Substitutions in a nanobody against a Bacillus DUF2513 protein

The target was a DUF2513 domain-containing protein from Bacillus.

Target sequence: MKRNIELQKEILLFLEEKEDIKPLPVECMNLPSITVEDTTDPNFIPLFYQVKLLKEEGLIEANISNGDCHTVFNLTSSGQDKVQFIKNDTLFNRTLDVFKKQALPITITLLADYAKSGSVILTV

Starting nanobody, numbered sequentially rather than by an antibody scheme: EVQLVESGGGLVQAGESLRLSCAASGSDFRKLSFGWYRQPPGKQREGVAAITIRSYPMYAESVKGRFAISKANAKNTVYLQMNSLRPEDTAVYYCKVTEGYRLYWGQGTQVTVSS

Predicted structure:
């Protein structure tokens, strides 16, 4: 399973407008790039994987457990900072193209930080 | 309990337009998130467009620039404007709404695009 930057963008945009702090099953997000009807859907694991990556990056709050119930809550403070960049489709796509052409590591965090500061800070 | 009524499907020729409607009742419409999904003949259901509670639209790559989703809070209705229709857009189109843990699907409306 690979990082899907476009699906991660959609998840962040959806969660920014979530107006409560209650857990939401990942299949209940309305996302244009993926359809998940229930936890037996073959698309459930691919969607869950992107949620896991966003949580590990510190951008969202989510409940992740082995195999059973997977829910999303909200953006973290860091996720709120990054989401402002991705709302500008032109800037997002230009930044993504720069990273692709220069073979830079592609994460939401790195793209957003580049767009904000005009530079990339790579940490090992 | 949210009730969904889809309408606006039909038979059209390639290059023409249709507008689908999804009317929702039984809940505070302003607080609902909506998506349009479609099932082409013999294929799995796929995403088309979604709209956030504050009316931020998102689109599948295959429909960007041709389809427009909108949310009319005063009419309790979500629309999908489908322009420049292609034969591959032929599908049953479904409205999906989420209210907390509750997930509601419409019955579907058939869109057929002839060449």
């Amino acid at each position: 399973m690979k990082r899907n930057i476009e699906l991660q963008k959609e998840i962040l945009l959806f969660l920014e407008e979530k107006e409560d702090i209650k857990p939401l099953p990942v299949e209940c997000m309305n996302l244009p790039s993926i359809t998940v009807e229930d936890t037996t859907d073959p698309n459930f694991i691919p969607l869950f994987y992107q949620v896991k990556l966003l949580k590990e990056e510190g951008l969202i709050e989510a409940n992740i457990s082995n195999g059973d119930c997977h829910t999303v809550f909200n953006l973290t403070s860091s996720g709120q900072d990054k989401v402002q960049f991705i709302k500008n489709d032109t800037l997002f796509n230009r930044t993504l193209d720069v990273f692709k052409k220069q073979a830079l590591p592609i994460t939401i965090t790195l793209l957003a930080d580049y767009a904000k500061s005009g530079s990339v800070i790579l940490t090992v | 309990e949210v009730q969904l009524v889809e309408s606006g499907g039909g038979l059209v020729q390639a290059g023409e337009s249709l507008r689908l409607s999804c009317a929702a009742s039984g809940s505070d419409f302003r607080k609902l998130s909506f998506g349009w999904y479609r099932q082409p003949p013999g294929k799995q259901r796929e995403g088309v467009a979604a709209i956030t509670i504050r009316s931020y639209p998102m689109y599948a790559e295959s429909v960007k620039g041709r389809f427009a989703i909108s949310k009319a809070n005063a009419k309790n209705t979500v629309y999908l404007q489908m322009n420049s229709l292609r034969p591959e857009d032929t599908a049953v189109y479904y409205c999906k709404v989420t209210e907390g843990y509750r997930l509601y699907w419409g019955q579907g409306t058939q869109v057929t695009v002839s060449s």

All structures and changes in binding described here were predicted by computation, not measured.

The first mutant, E99D in the nanobody's CDR3, ranked about level with the starting design. Neither glutamate nor the shorter aspartate kept a lasting contact with the target, which probably explains the indifference. Elsewhere, binder Y101 gained a hydrogen bond to target K22, while binder K96 lost its bond to the backbone of target E27 and binder A50 lost contact with target L31. The starting sequence remained the working design.

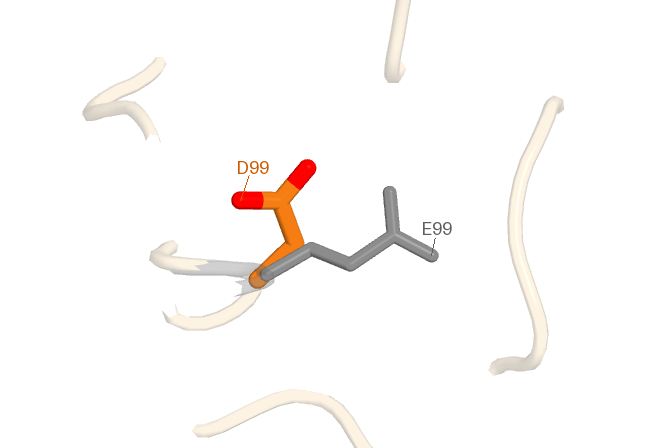
E99D, with the old side chain in gray and the new one in orange; target residues, blue in close-ups, are too distant to appear here. These views use one predicted model apiece and draw its polar contacts as dashes; the text goes by what most predictions agree on, which may be fewer bonds.

K96V, also in CDR3, ranked lower and was dropped. The lysine had donated a hydrogen bond to the backbone of target E27, which the short, nonpolar side chain of valine cannot do. That loss is a plausible cause, although the mutant could not be placed reliably on the target.

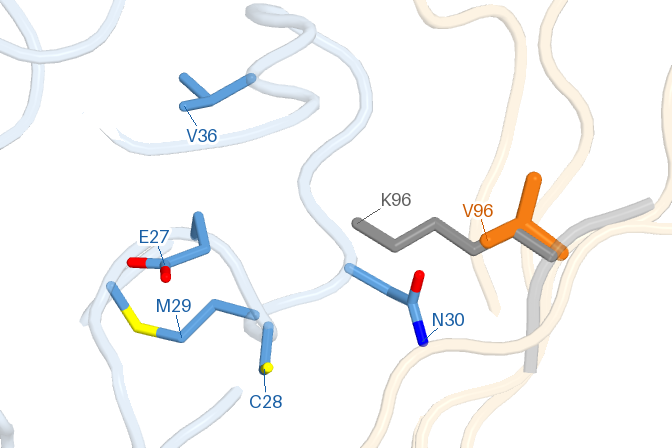
K96V laid onto the earlier design's pose, with target E27, C28, M29, N30 and V36.

In CDR2, A50L came out behind in the prediction. The alanine's methyl group had rested against N30 and L31 in a target loop. With leucine there was no dependable model of the complex, suggesting that this spot had little room for a larger side chain. Alanine stayed.

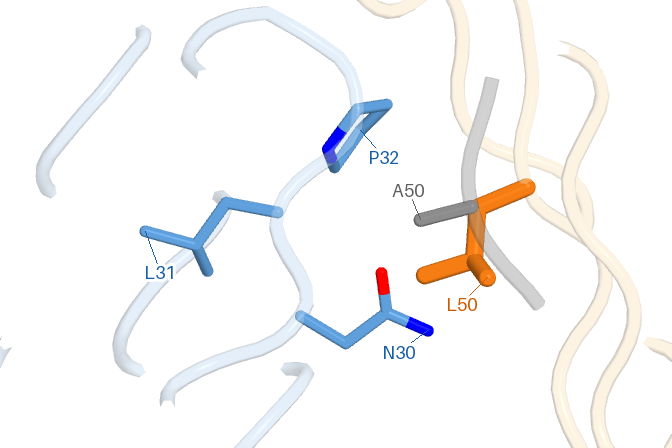
A50L beside target N30, L31 and P32.

The CDR3 substitution Y101S ranked higher and entered the working design. Tyrosine had lain against P25 in a target loop, and serine touched the same proline. The aromatic ring was evidently dispensable, but the contacts did not reveal why a small polar residue did better.

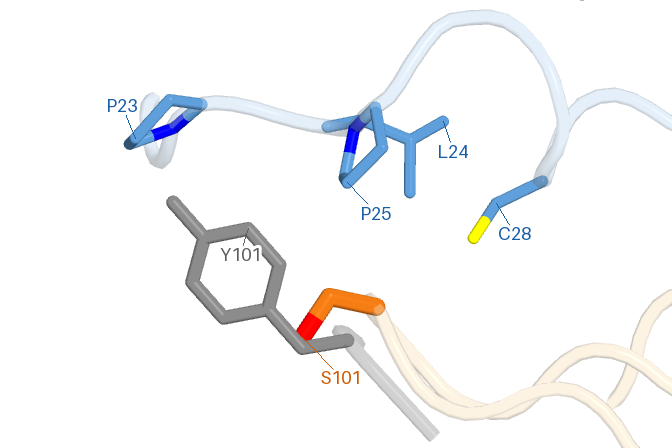
Y101S with target P23, L24, P25 and C28.

M58Y, in CDR2, ranked below this new working design and was set aside. Methionine had fitted against E10 and L13 on a target helix and P32 on a target loop. The tyrosine mutant gave no trustworthy binding geometry. A flexible chain may settle between these surfaces more easily than a broad, rigid ring.

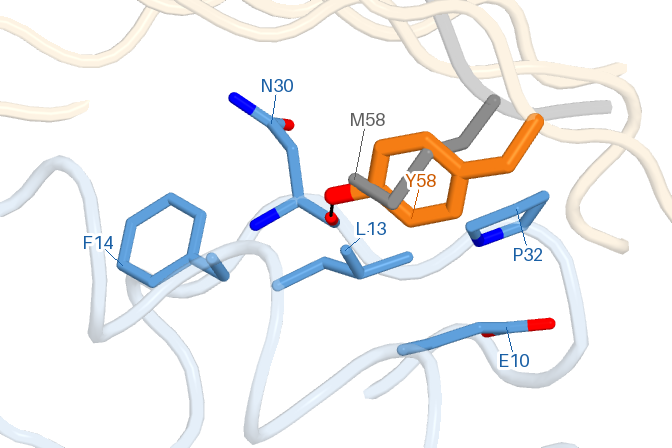
M58Y among target E10, L13, F14, N30 and P32.

With T52L, another CDR2 substitution, the nanobody came out behind, so threonine was retained. The threonine had both touched target E17 and formed a hydrogen bond with it. Leucine stayed against E17 and reached target F14, but gave up the bond. Binder I53 also gained a backbone hydrogen bond to E17, while binder A50 lost contact with target L31. In this background, the new interactions apparently did not repay the losses.

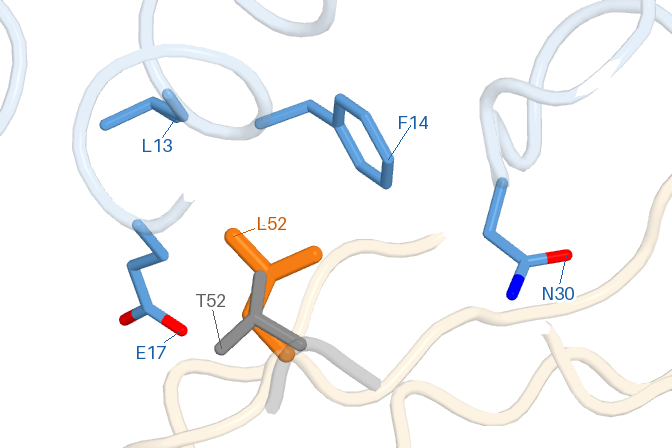
T52L with target L13, F14, E17 and N30.

R54S, further along CDR2, ranked lower and was discarded. Arginine had lain against target E17, bonded to it through the binder backbone, and formed a salt bridge with target E19. Serine kept the backbone bond and added its own hydrogen bond to E17, but lost the packing and the salt bridge. Binder T52 also lost its bond to E17, while binder K96 gained one to the backbone of target M29. A long, positive side chain seemed better suited to this acidic patch.

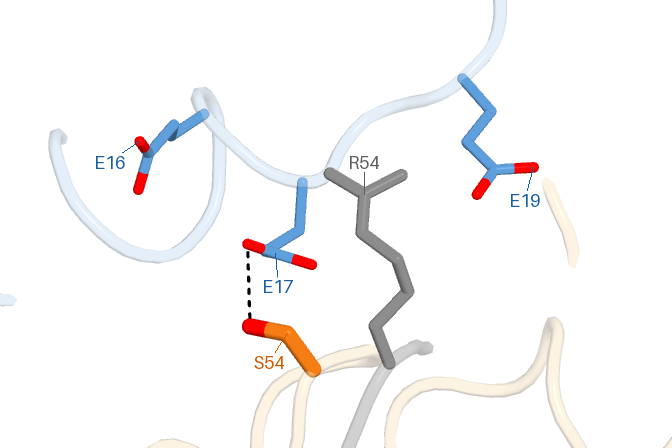
R54S near target E16, E17 and E19.

A50Y fell far behind the working design. It put a bulky ring where alanine had sat close against target N30 and L31, and no reliable arrangement of the two proteins emerged. Together with the leucine result, this pointed to a tight space in which the penalty grew with side-chain size. Alanine was again kept.

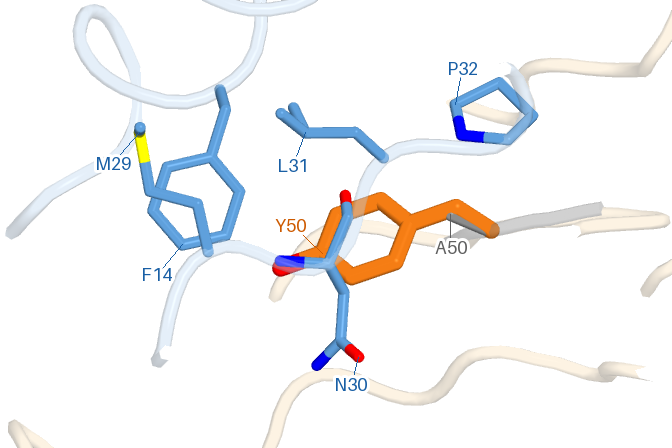
A50Y laid onto the earlier design's pose, with target F14, M29, N30, L31 and P32.

For R54K the ranking was essentially unchanged, and arginine stayed. Lysine preserved the backbone hydrogen bond and the packing at target E17, though not the salt bridge to target E19. Binder I53 gained a backbone bond to E17, and binder K64 a salt bridge to target E6. Set beside serine, lysine suggested that length or positive charge mattered more than the particular bridge to E19, although the new contacts may have compensated.

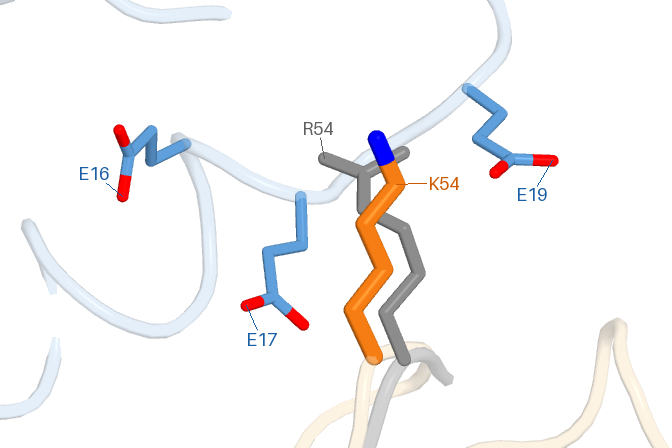
R54K near target E16, E17 and E19.

L103A, in CDR3, came out ahead and joined Y101S in the working design. Alanine touched target C28, as leucine had. New hydrogen bonds linked binder K96 to the backbone of target M29, and the backbone of binder I53 to target E17, while binder S101 loosened its contact with target P25. Removing bulk may have let the nanobody seat itself better. Each new bond had also appeared in a lower-ranking mutant, so neither was a sufficient explanation alone.

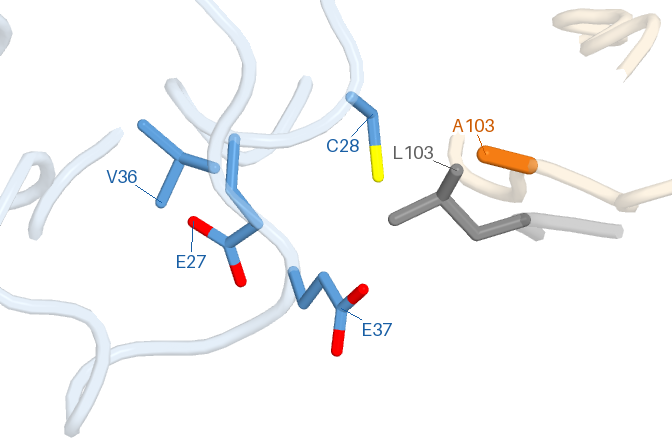
L103A with target E27, C28, V36 and E37.

T52L was then tried in the design carrying L103A, where it ranked higher and was adopted. Leucine again gave up the hydrogen bond to target E17, and binder A50 again lost target L31. This time, however, the leucine lay against target L13 as well as F14 and E17, and fuller coverage of this hydrophobic patch on the helix may have outweighed the lost bond. Only L103A distinguished the two backgrounds, so a change in CDR3 appeared to have altered the value of a substitution in CDR2.

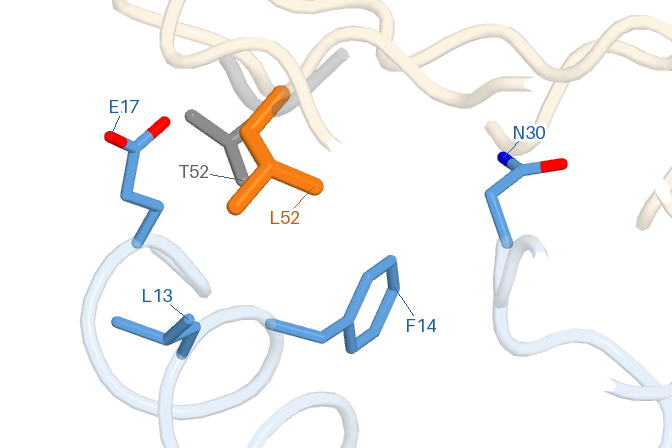
T52L in the L103A background, with target L13, F14, E17 and N30.

Back in CDR3, S101T ranked higher and was carried forward. By this stage serine only grazed target P23, L24, P25 and C28, whereas threonine rested against target K22. Its extra methyl group may have offered a little nonpolar surface to the lysine's hydrocarbon chain without restoring the bulk of tyrosine.

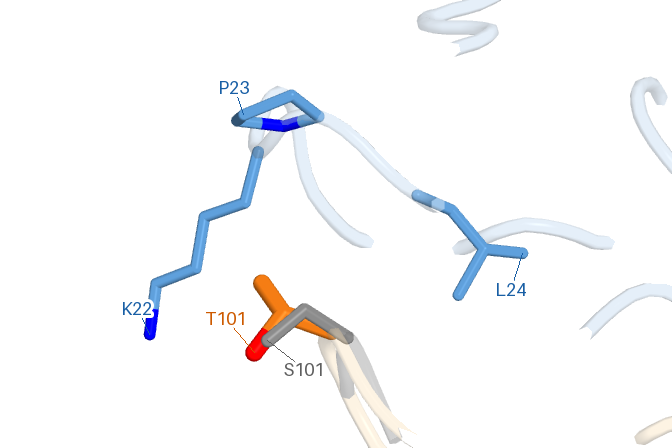
S101T beside target K22, P23 and L24.

The CDR1 mutant G35A came out behind, and glycine was kept. The glycine backbone had formed a hydrogen bond with target N30, and with alanine this gave way to simple packing. Binder T98 gained contact with target C28, but the added methyl group probably disturbed the close polar fit around the asparagine.

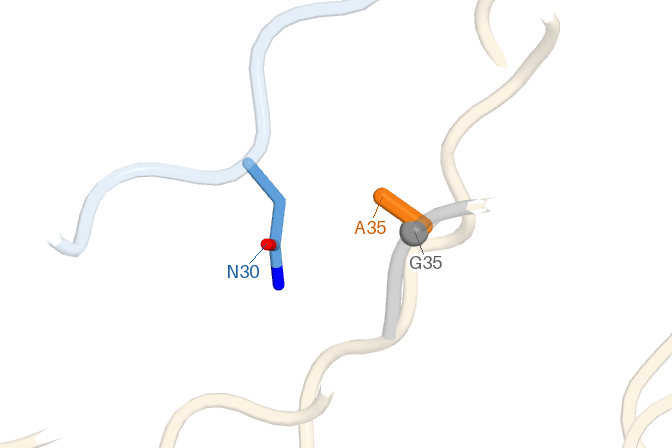
G35A beside target N30.

T98G, in CDR3, ranked far lower and was not taken further. Threonine had touched target L24 and made hydrogen bonds to target N30 and the backbone of target C28. Glycine merely brushed C28 and N30. The effects spread, as binder K96 and A103 lost their packing against C28 and binder T101 moved from target K22 to P25. The threonine therefore seemed to anchor much of CDR3, and glycine's flexibility may have added to the cost.

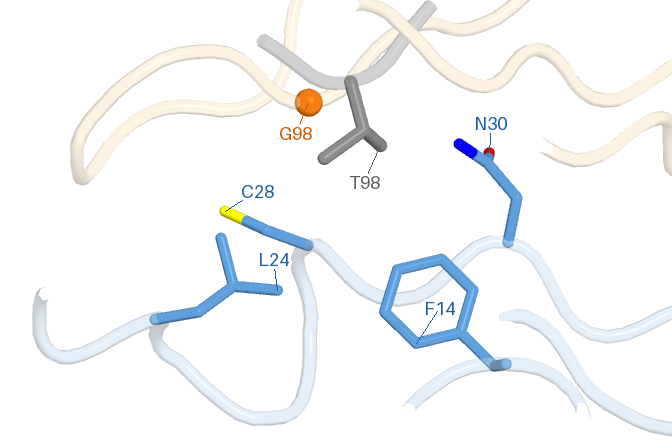
T98G with target F14, L24, C28 and N30.

The prediction put I53H, in CDR2, far behind, so isoleucine remained. It had bonded to target E17 through its own backbone and leaned on target E19. Histidine instead bonded to the backbone of E17 and touched both glutamates. The altered bonding may reflect a less favorable loop position, but the contacts did not account for so large a drop.

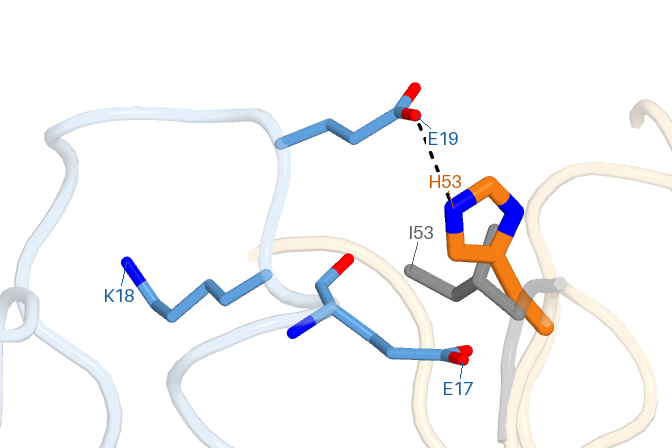
I53H near target E17, K18 and E19.

Y59W, also in CDR2, came out about even with the working design and was not adopted. Both rings only skimmed target P32, so the larger one presumably had little to gain or disturb at this edge of the interface. An added contact between binder T98 and target C28 brought no evident benefit.

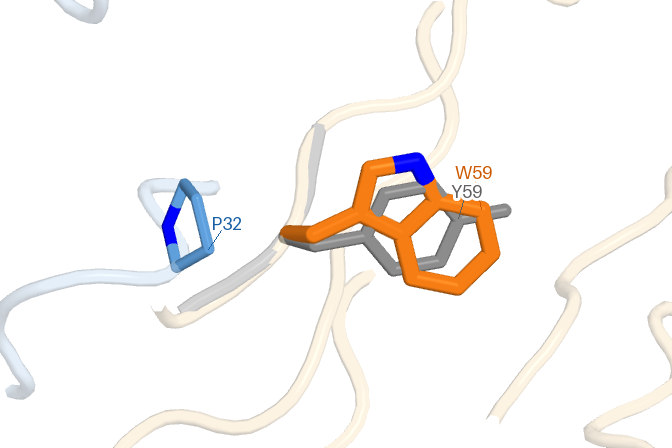
Y59W beside target P32.

L52R ranked far below the working design, which kept its leucine. That side chain had covered target L13, F14 and E17, while the arginine mutant could not be positioned with any certainty. Although E17 offered an opposite charge, placing a long, charged group against L13 and F14 was probably too costly.

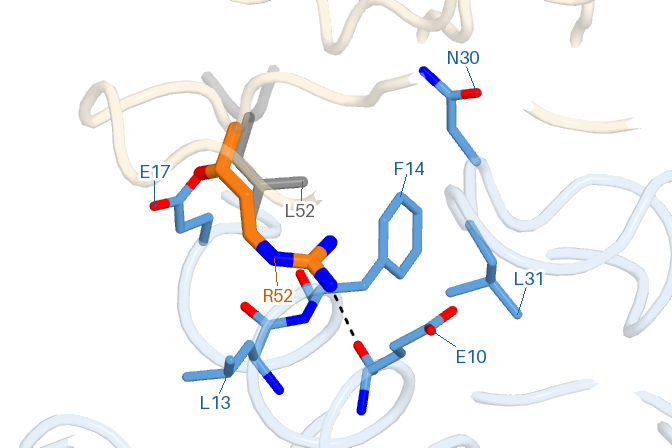
L52R among target E10, L13, F14, E17, N30 and L31.

The best design overall carried T52L/Y101T/L103A. It ranked far higher than the starting nanobody, and its interface was predicted with moderate confidence.

Final sequence: EVQLVESGGGLVQAGESLRLSCAASGSDFRKLSFGWYRQPPGKQREGVAAILIRSYPMYAESVKGRFAISKANAKNTVYLQMNSLRPEDTAVYYCKVTEGTRAYWGQGTQVTVSS

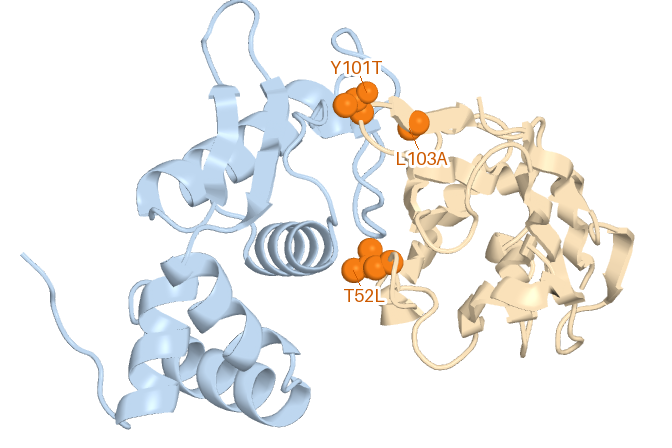
The whole final complex, with the target in pale blue, the binder in pale orange and the side chains that differ from the start as orange spheres.

The predictions favored a binder that fitted closely around target C28 and N30 with small side chains and hydrogen bonds. Binder S33, G35 and T98 bonded to N30, while binder K96 and T98 held the target backbone from E27 to M29. Glycine at binder position 35, lysine at 96, threonine at 98 and alanine at 50 and 103 each outranked the alternatives tried. At binder position 101, a compact threonine against target K22 did best.

Along the target helix, the predictions favored nonpolar side chains: a flexible methionine at binder position 58 and, once A103 was present, leucine at 52 against target L13 and F14. The acidic target residues E17 and E19 were best met by isoleucine at binder position 53 and a long, positive residue, arginine or lysine, at 54. Binder Y56 touched target L13, and framework residues Y37 and R45 reached the target loop between L31 and E37, but these positions, like S33, were never varied.

The changes to avoid in the binder, according to the predictions, were added bulk at 35 or 50, an aromatic ring at 53 or 58, arginine at 52, and loss of the lysine at 96, the threonine at 98 or the long basic chain at 54. Conservative substitutions at the peripheral positions 59 and 99 left predicted binding about the same.